Fitting a Nanobody to a DksA/TraR Zinc Finger Protein

A site that mixes nonpolar and charged side chains poses a chemical problem: a binder must cover the former without leaving the latter deprived of both water and partners. The DksA/TraR C4-type zinc finger domain-containing protein of Candidatus Woykebacteria presents such a site. All structures and effects on binding described here are computed, not measured.

Target: MEELKKQLLEEEQDLEKQLAIYKSEDSLLATDQNIANTFEDDVTDAEVHDRIVAIRSELKRRRAEVREALAKIDKGTYGVCDSCGKKIGKDRLAAFPSAEFCFECEQKRK

Starting nanobody, numbered sequentially along its chain: EVQLVESGGGVVQPGGSLRLSCVASRILIIVNHFAWYRQTPGNQRDWLATIYIGGRTTYADSVKGRFTVSRDNAKNTVYLQMNSLRPEDTALYYCRDPRGSYWGQGTLVTVSS

Co-folded model of the target and the binder:
């Protein structure tokens, strides 16, 4: 439990750093967009902006998963599959401390 | 459809090295964490290592110091560098993300003299 909580806290920090990086890059593109609003770079900047938005969306989703796992540790419900209610395997939690579902239920979610 | 395709397996002598590759399609490695597993016939899959978003890595005790996970964001590929290989490392090796419940064929590593 202590090691898994440590990994979740480190993962949360990793995600905050990545979200900040992509937020900073998007802000620079917005500044470039205002400066270069009359040049061809606007098309390239729009494509890069769309990619950054998608990346940040995925990172936010991962952050929510980590925060939920940390909340479960505080509540004493960590390591229980949200779909079937069974314990999530030890090897799966070692690999992915933020896992919400057991392997069997994850396969069904495809 | 999300796909993870493992490659780089083969036959090596004890003490040898191999580098496994996991090429991801329709999933970005920069926004996901990935894990390496291995499986011997008749046994459960064993977790070996995880690479997290941002590049931080963790390892099972059985491979710590011998195996290294890395990635190439431009190729959307995760790697497993295996050094000081032992006969007990003989297995099918798999790459997985937390939501990738699809098991591919894996890549076979055989360590024998």
């Amino acid at each position: 439990m202590e090691e898994l909580k440590k990994q979740l806290l480190e993962e949360e920090q990793d995600l905050e750093k990545q979200l900040a990086i992509y937020k900073s890059e998007d802000s620079l593109l917005a500044t470039d967009q205002n400066i270069a609003n009359t040049f061809e770079d606007d098309v390239t900047d729009a494509e890069v902006h769309d990619r950054i938005v998608a990346i940040r969306s995925e990172l936010k989703r991962r952050r929510a998963e980590v925060r939920e796992a940390l909340a479960k540790i505080d509540k004493g419900t960590y390591g229980v599959c949200d779909s079937c209610g069974k314990k999530i395997g030890k090897d799966r939690l070692a690999a992915f401390p933020s896992a919400e579902f057991c392997f069997e239920c994850e396969q069904k979610r495809k | 459809e999300v796909q993870l395709v493992e490659s780089g397996g083969g036959v090596v002598q004890p003490g040898g090295s191999l580098r496994l590759s996991c090429v991801a399609s329709r999933i970005l490695i920069i926004v996901n964490h990935f894990a390496w597993y291995r499986q011997t016939p008749g046994n459960q899959r064993d977790w070996l290592a995880t690479i997290y978003i941002g590049g931080r890595t963790t390892y099972a005790d059985s491979v710590k110091g011998r195996f290294t996970v890395s990635r190439d964001n431009a190729k959307n590929t995760v790697y497993l560098q295996m050094n000081s290989l032992r006969p007990e490392d003989t297995a099918l090796y798999y790459c997985r993300d937390p939501r990738g419940s699809y098991w591919g064929q894996g890549t076979l590593v055989t360590v024998s003299s």

In the starting model, the binder's CDR1 meets target I55, L59 and F96, CDR2 reaches the helix bearing target E10 and D14, and framework W47 covers target A94 and A95. Each mutant is made from, and compared with, the incumbent, the best design so far.

Given F34G/Y102F, the model expects greatly diminished binding. Binder F34 in CDR1 only grazes target F96, and Y102 in CDR3 has no steady partner. The mutant cannot be placed reliably. Removing the ring at 34 may undermine the nanobody's core, but the substitutions are not tested separately.

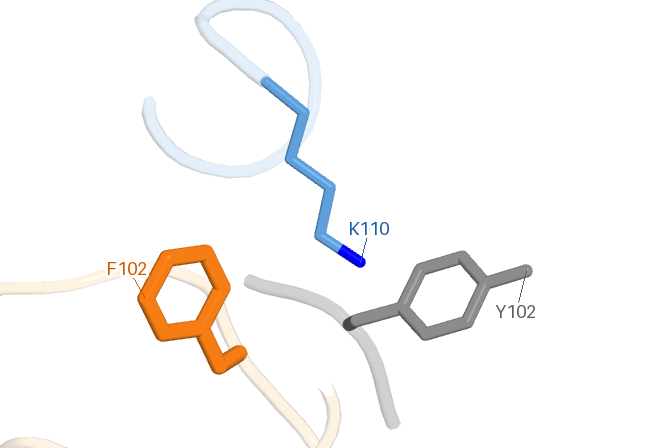
Y102F is laid onto the earlier pose near target K110, with the old side chain gray, the new one orange and the target's residues blue. Dashes in these pictures mark polar contacts in a single prediction; the discussion ignores those that don't recur across predictions.

Swapped into the incumbent, R56N/S101Q severely impairs predicted binding. Binder R56 in CDR2 hydrogen-bonds to target Q7 and forms salt bridges with E10 and D14, while binder S101 in CDR3 rests against target Q107. No credible complex remains. Short, neutral asparagine cannot replace the salt bridges, although either substitution could be responsible.

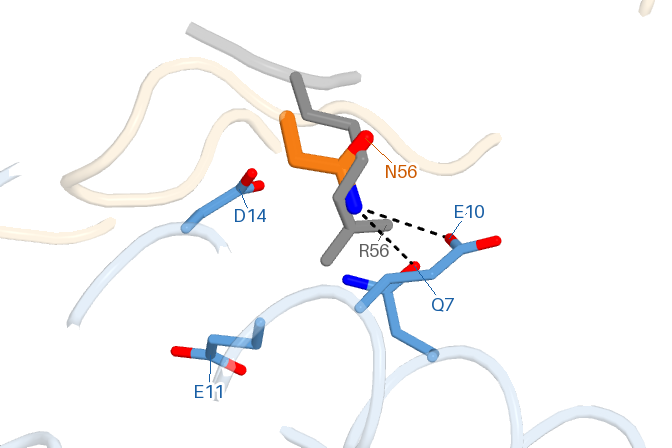
R56N is shown with target Q7, E10, E11 and D14.

The computed effect of V31Y is strongly unfavorable for binding. Binder V31 in CDR1 nestles among target I55, E58 and L59, its backbone hydrogen-bonded to target R62. With tyrosine the model finds no dependable arrangement, suggesting that the ring is too large for this recess.

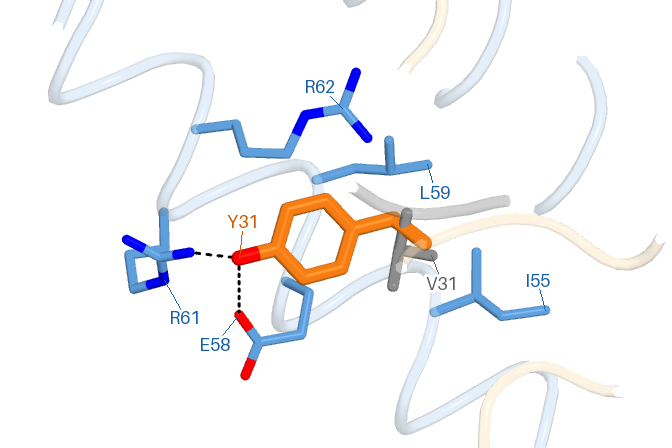
V31Y is shown with target I55, E58, L59 and R62.

The change L28Y/G54N makes the modelled hold on the target much looser. Binder L28 in CDR1 has no lasting contact, and G54 in CDR2 merely brushes target Q18. These sparse contacts do not explain why the mutant's placement becomes uncertain.

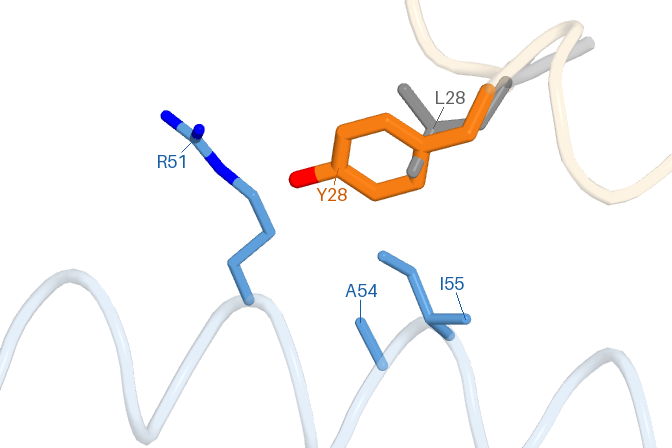
L28Y is shown with target R51, A54 and I55.

With H33R/T50Y, the binder's predicted hold loosens sharply. Binder H33 in CDR1 lies against target F96, and T50 in CDR2 hydrogen-bonds to the backbone of target A95. The mutant has no well-defined pose, perhaps because one or both larger side chains crowd this close approach.

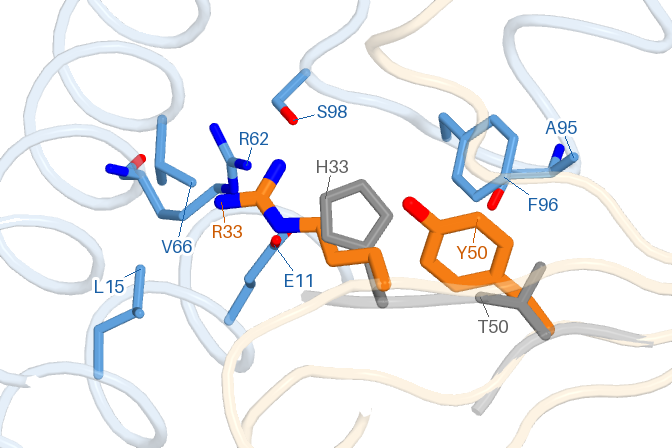
H33R/T50Y is laid onto the earlier pose near target R62, A95 and F96.

G54D is predicted to be strongly affinity-reducing. Glycine's light touch on target Q18 gives way to an unreliable complex. Since the mutant carrying neutral asparagine here also fares badly, a need for glycine's small size or backbone freedom is a likelier common cause than charge.

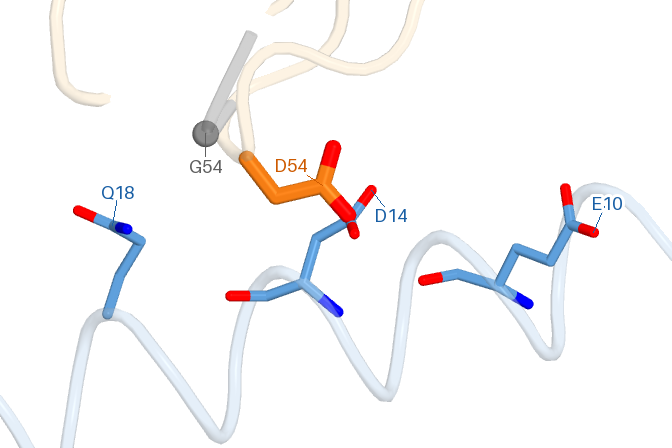
G54D is laid onto the earlier pose near target E10, D14 and Q18.

Given R99I, the model expects diminished binding. Binder R99 in CDR3 lies near the like charge of target R109. Isoleucine removes that repulsion but only skims target R92, E106 and K110. A long, charged side chain may suit these polar surroundings better overall.

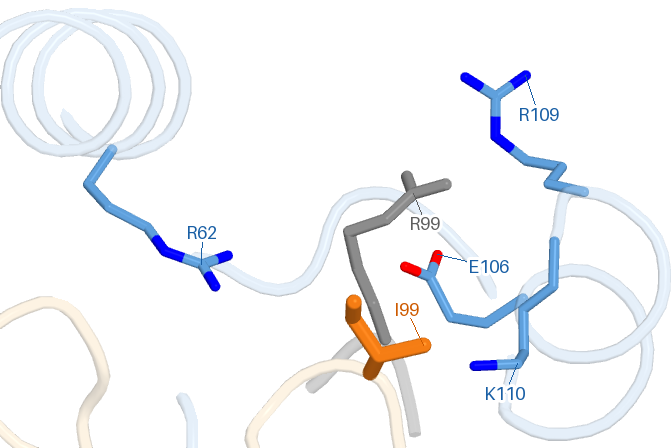
R99I is shown with target R62, E106, R109 and K110.

Introduced into the incumbent, T58P greatly impairs modelled binding. Binder T58 in CDR2 scarcely reaches target Q7, yet the mutant cannot be positioned with confidence. Proline lacks an amide hydrogen and may distort the strand that supports binder R56.

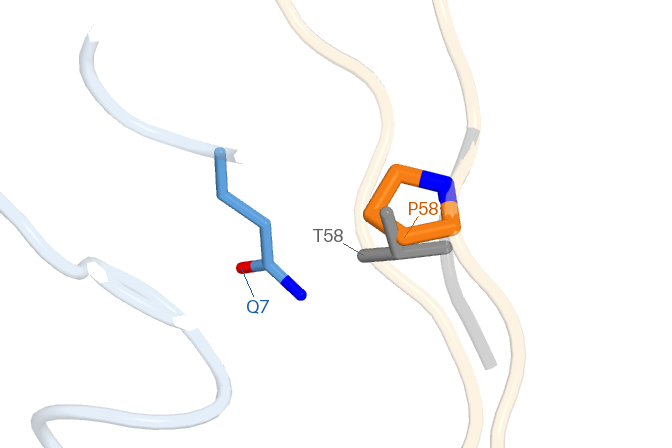
T58P is shown with target Q7.

The predicted effect of I30V/Y102R is roughly neutral for binding. Binder I30 in CDR1 sits against target I55, whereas valine just reaches target Y22. The new binder R102 makes glancing contact with target Q107. The effects may be small or may cancel, and the incumbent stays.

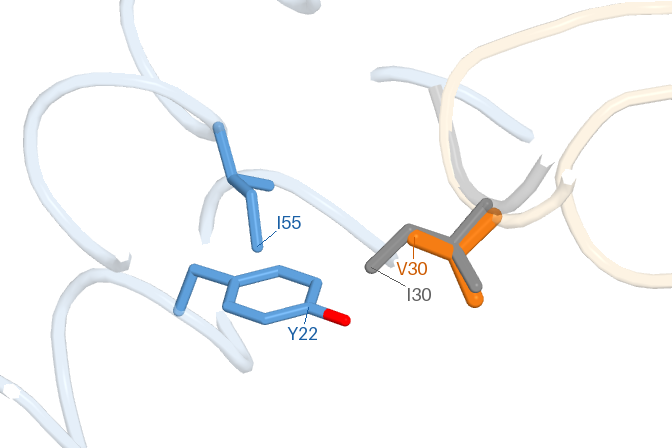
I30V is shown with target Y22 and I55.

The change R56K/S101I leaves the computed hold far looser. Lysine keeps the charge facing target E10 and D14, but no trustworthy pose emerges. Arginine's several hydrogen-bond donors may matter. However, both mutants at binder 56 also enlarge binder S101, so crowding near target Q107 is equally plausible.

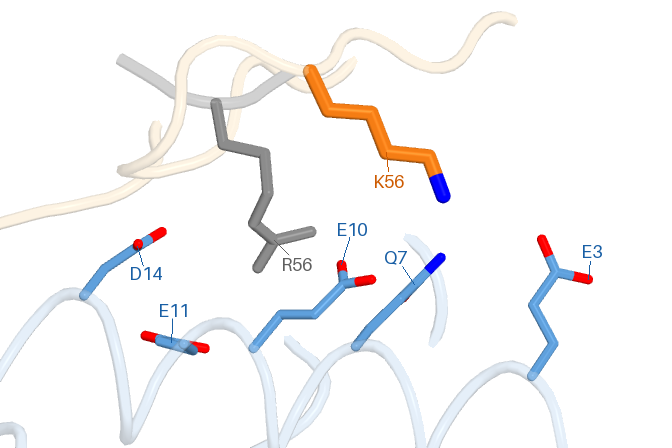
R56K is shown with target Q7, E10, E11 and D14.

With Y52R/D97S, the modelled hold loosens greatly. Binder Y52 in CDR2 lays its ring against target E11 and P97, while binder D97 in CDR3 grazes target F96. The mutant has no secure placement, which could reflect the lost ring, an altered CDR3 shape or both.

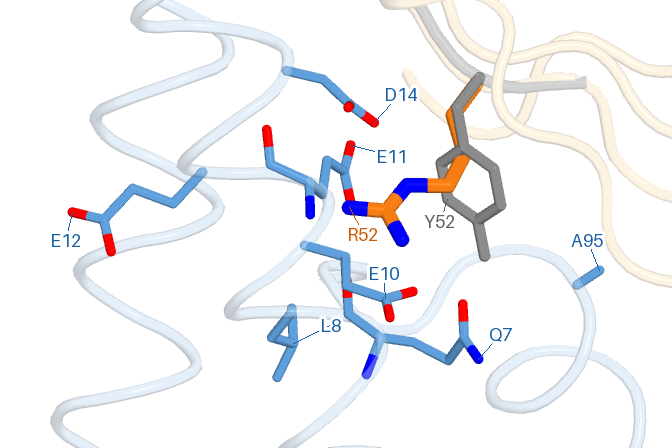
Y52R is laid onto the earlier pose near target E10, E11, D14 and A95.

V31T/I53V is predicted to be affinity-enhancing, and this mutant becomes the incumbent. Threonine, unlike tyrosine, is about valine's size and keeps the contacts with target I55, E58 and L59. In CDR2, binder I53 touches target L15, L59 and R62, whereas the shorter valine touches L15 and Q18. The loops may settle more comfortably, but neither substitution can be credited alone.

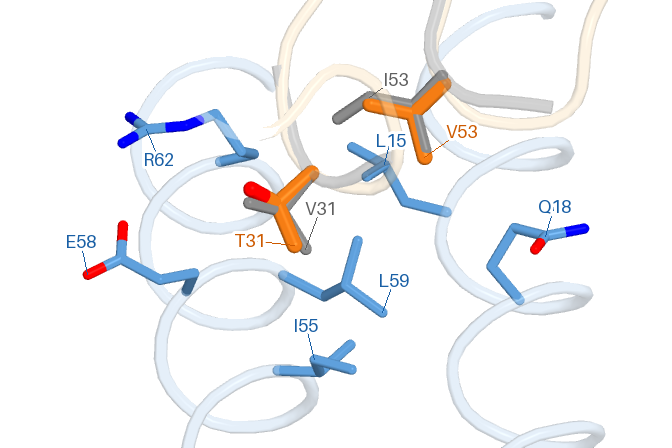
V31T/I53V is shown with target L15, Q18, I55, E58, L59 and R62.

Given I30Y/A35L, the model expects much weaker binding. These CDR1 residues lie against target I55 and F96, respectively, and enlarging both leaves no convincing complex. Overfilling at either position is a reasonable inference.

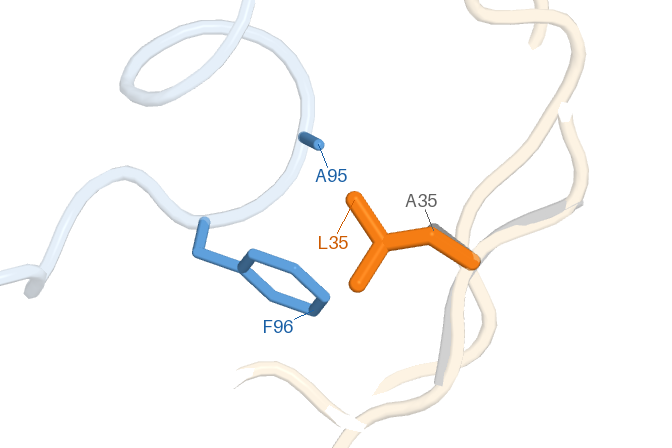
A35L is laid onto the earlier pose near target A95 and F96.

Swapped into the incumbent, Y52F/R96Y boosts predicted binding and is carried forward. Binder F52 retains the contacts with target E11 and P97, so the hydroxyl appears dispensable. In CDR3, binder R96 touches target F103, whereas the new tyrosine meets target F96, as binder P98 now does. Binder R99 shifts from target E106 to R62, binder V53 leaves target Q18, and binder R56 loses a hydrogen bond to target Q7. Fuller burial of target F96 may outweigh these losses, though neither substitution is isolated.

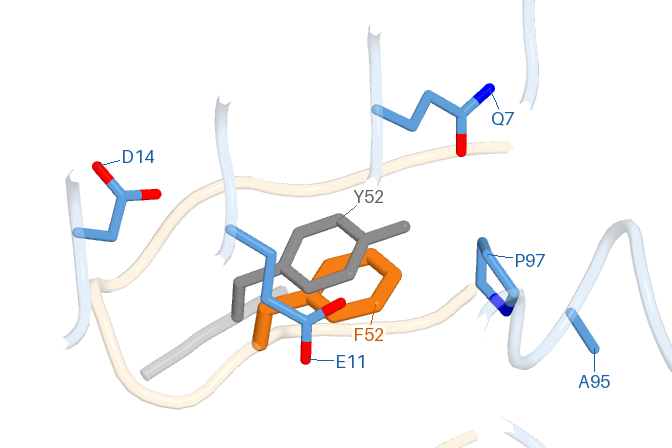
Y52F is shown with target E11, A95 and P97.

The computed effect of H33P is favorable for binding, and it joins the incumbent. Proline keeps histidine's contact with target F96 and adds target R62. Binder R99 also gains contact with target F96 as binder A35 and T50 lose theirs, and a backbone hydrogen bond from binder T31 to target R62 disappears. A compact, rigid ring may fit here better than histidine or the arginine tried earlier.

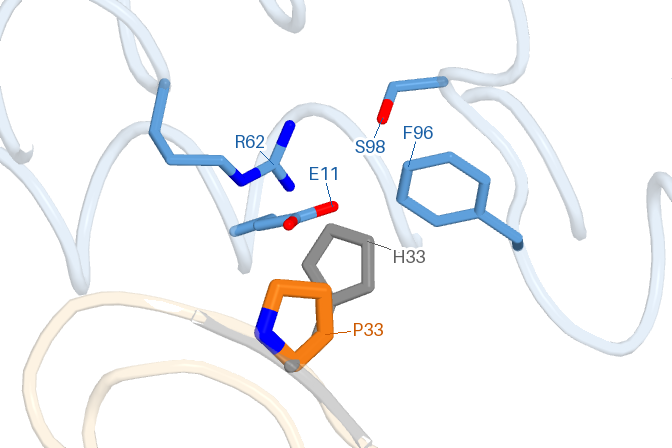
H33P is shown with target E11, R62, F96 and S98.

The change L28W leaves the predicted hold neither appreciably tighter nor looser, so it is not kept. Leucine brushes target I55, while tryptophan lies against both A54 and I55. Extra contact at this edge seems to add little. Tolerance of a large ring here also points to G54N as the likelier problem in L28Y/G54N.

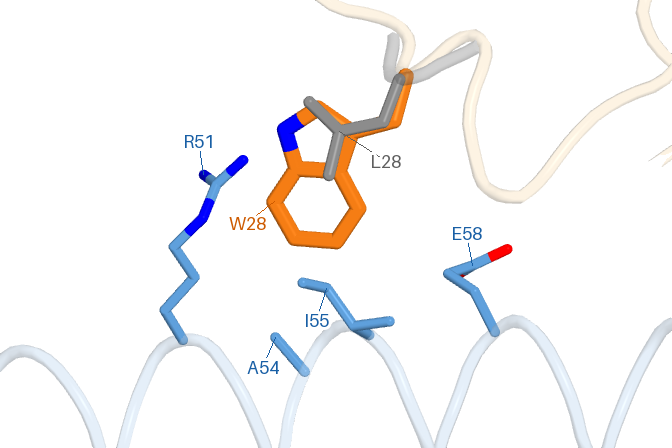
L28W is shown with target R51, A54, I55 and E58.

The best design carries V31T/H33P/Y52F/I53V/R96Y. Its interface is modelled with confidence, and its predicted binding is far better than that of the starting nanobody.

Final sequence: EVQLVESGGGVVQPGGSLRLSCVASRILIITNPFAWYRQTPGNQRDWLATIFVGGRTTYADSVKGRFTVSRDNAKNTVYLQMNSLRPEDTALYYCYDPRGSYWGQGTLVTVSS

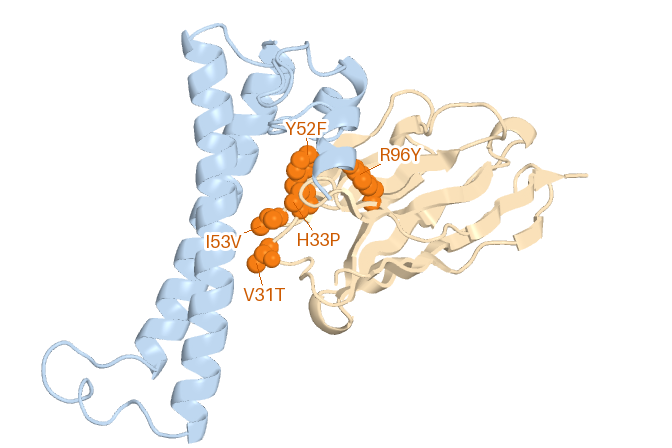
The final complex is shown with the target pale blue, the binder pale orange and the substituted side chains as orange spheres.

The predictions favor a binder that surrounds target F96 with P33, P98 and R99. In the final model, that arginine also forms salt bridges with target E58 and E65, despite the nearby target R62. Small branched residues suit binder 31, against target I55 and L59, and binder 53, against target L15. Aromatic rings supply further packing: binder W47 on target A94 and A95, binder F52 on target E11 and P97, and binder W103 and, in this model, Y96 on target F103.

The polar contacts to preserve join binder R56 to target D14, binder T50 to the backbone of target A95, and binder S101 to target Q107 and K110. On the binder, the predictions disfavor a large ring at 31, replacement of G54, proline at 58 and isoleucine at 99. Paired substitutions warn, less certainly, against losing F34 or R56 and against bulk beside target A95 and F96. Overall, they favor close-fitting, compact side chains at the center, with arginines left to meet the target's acidic residues.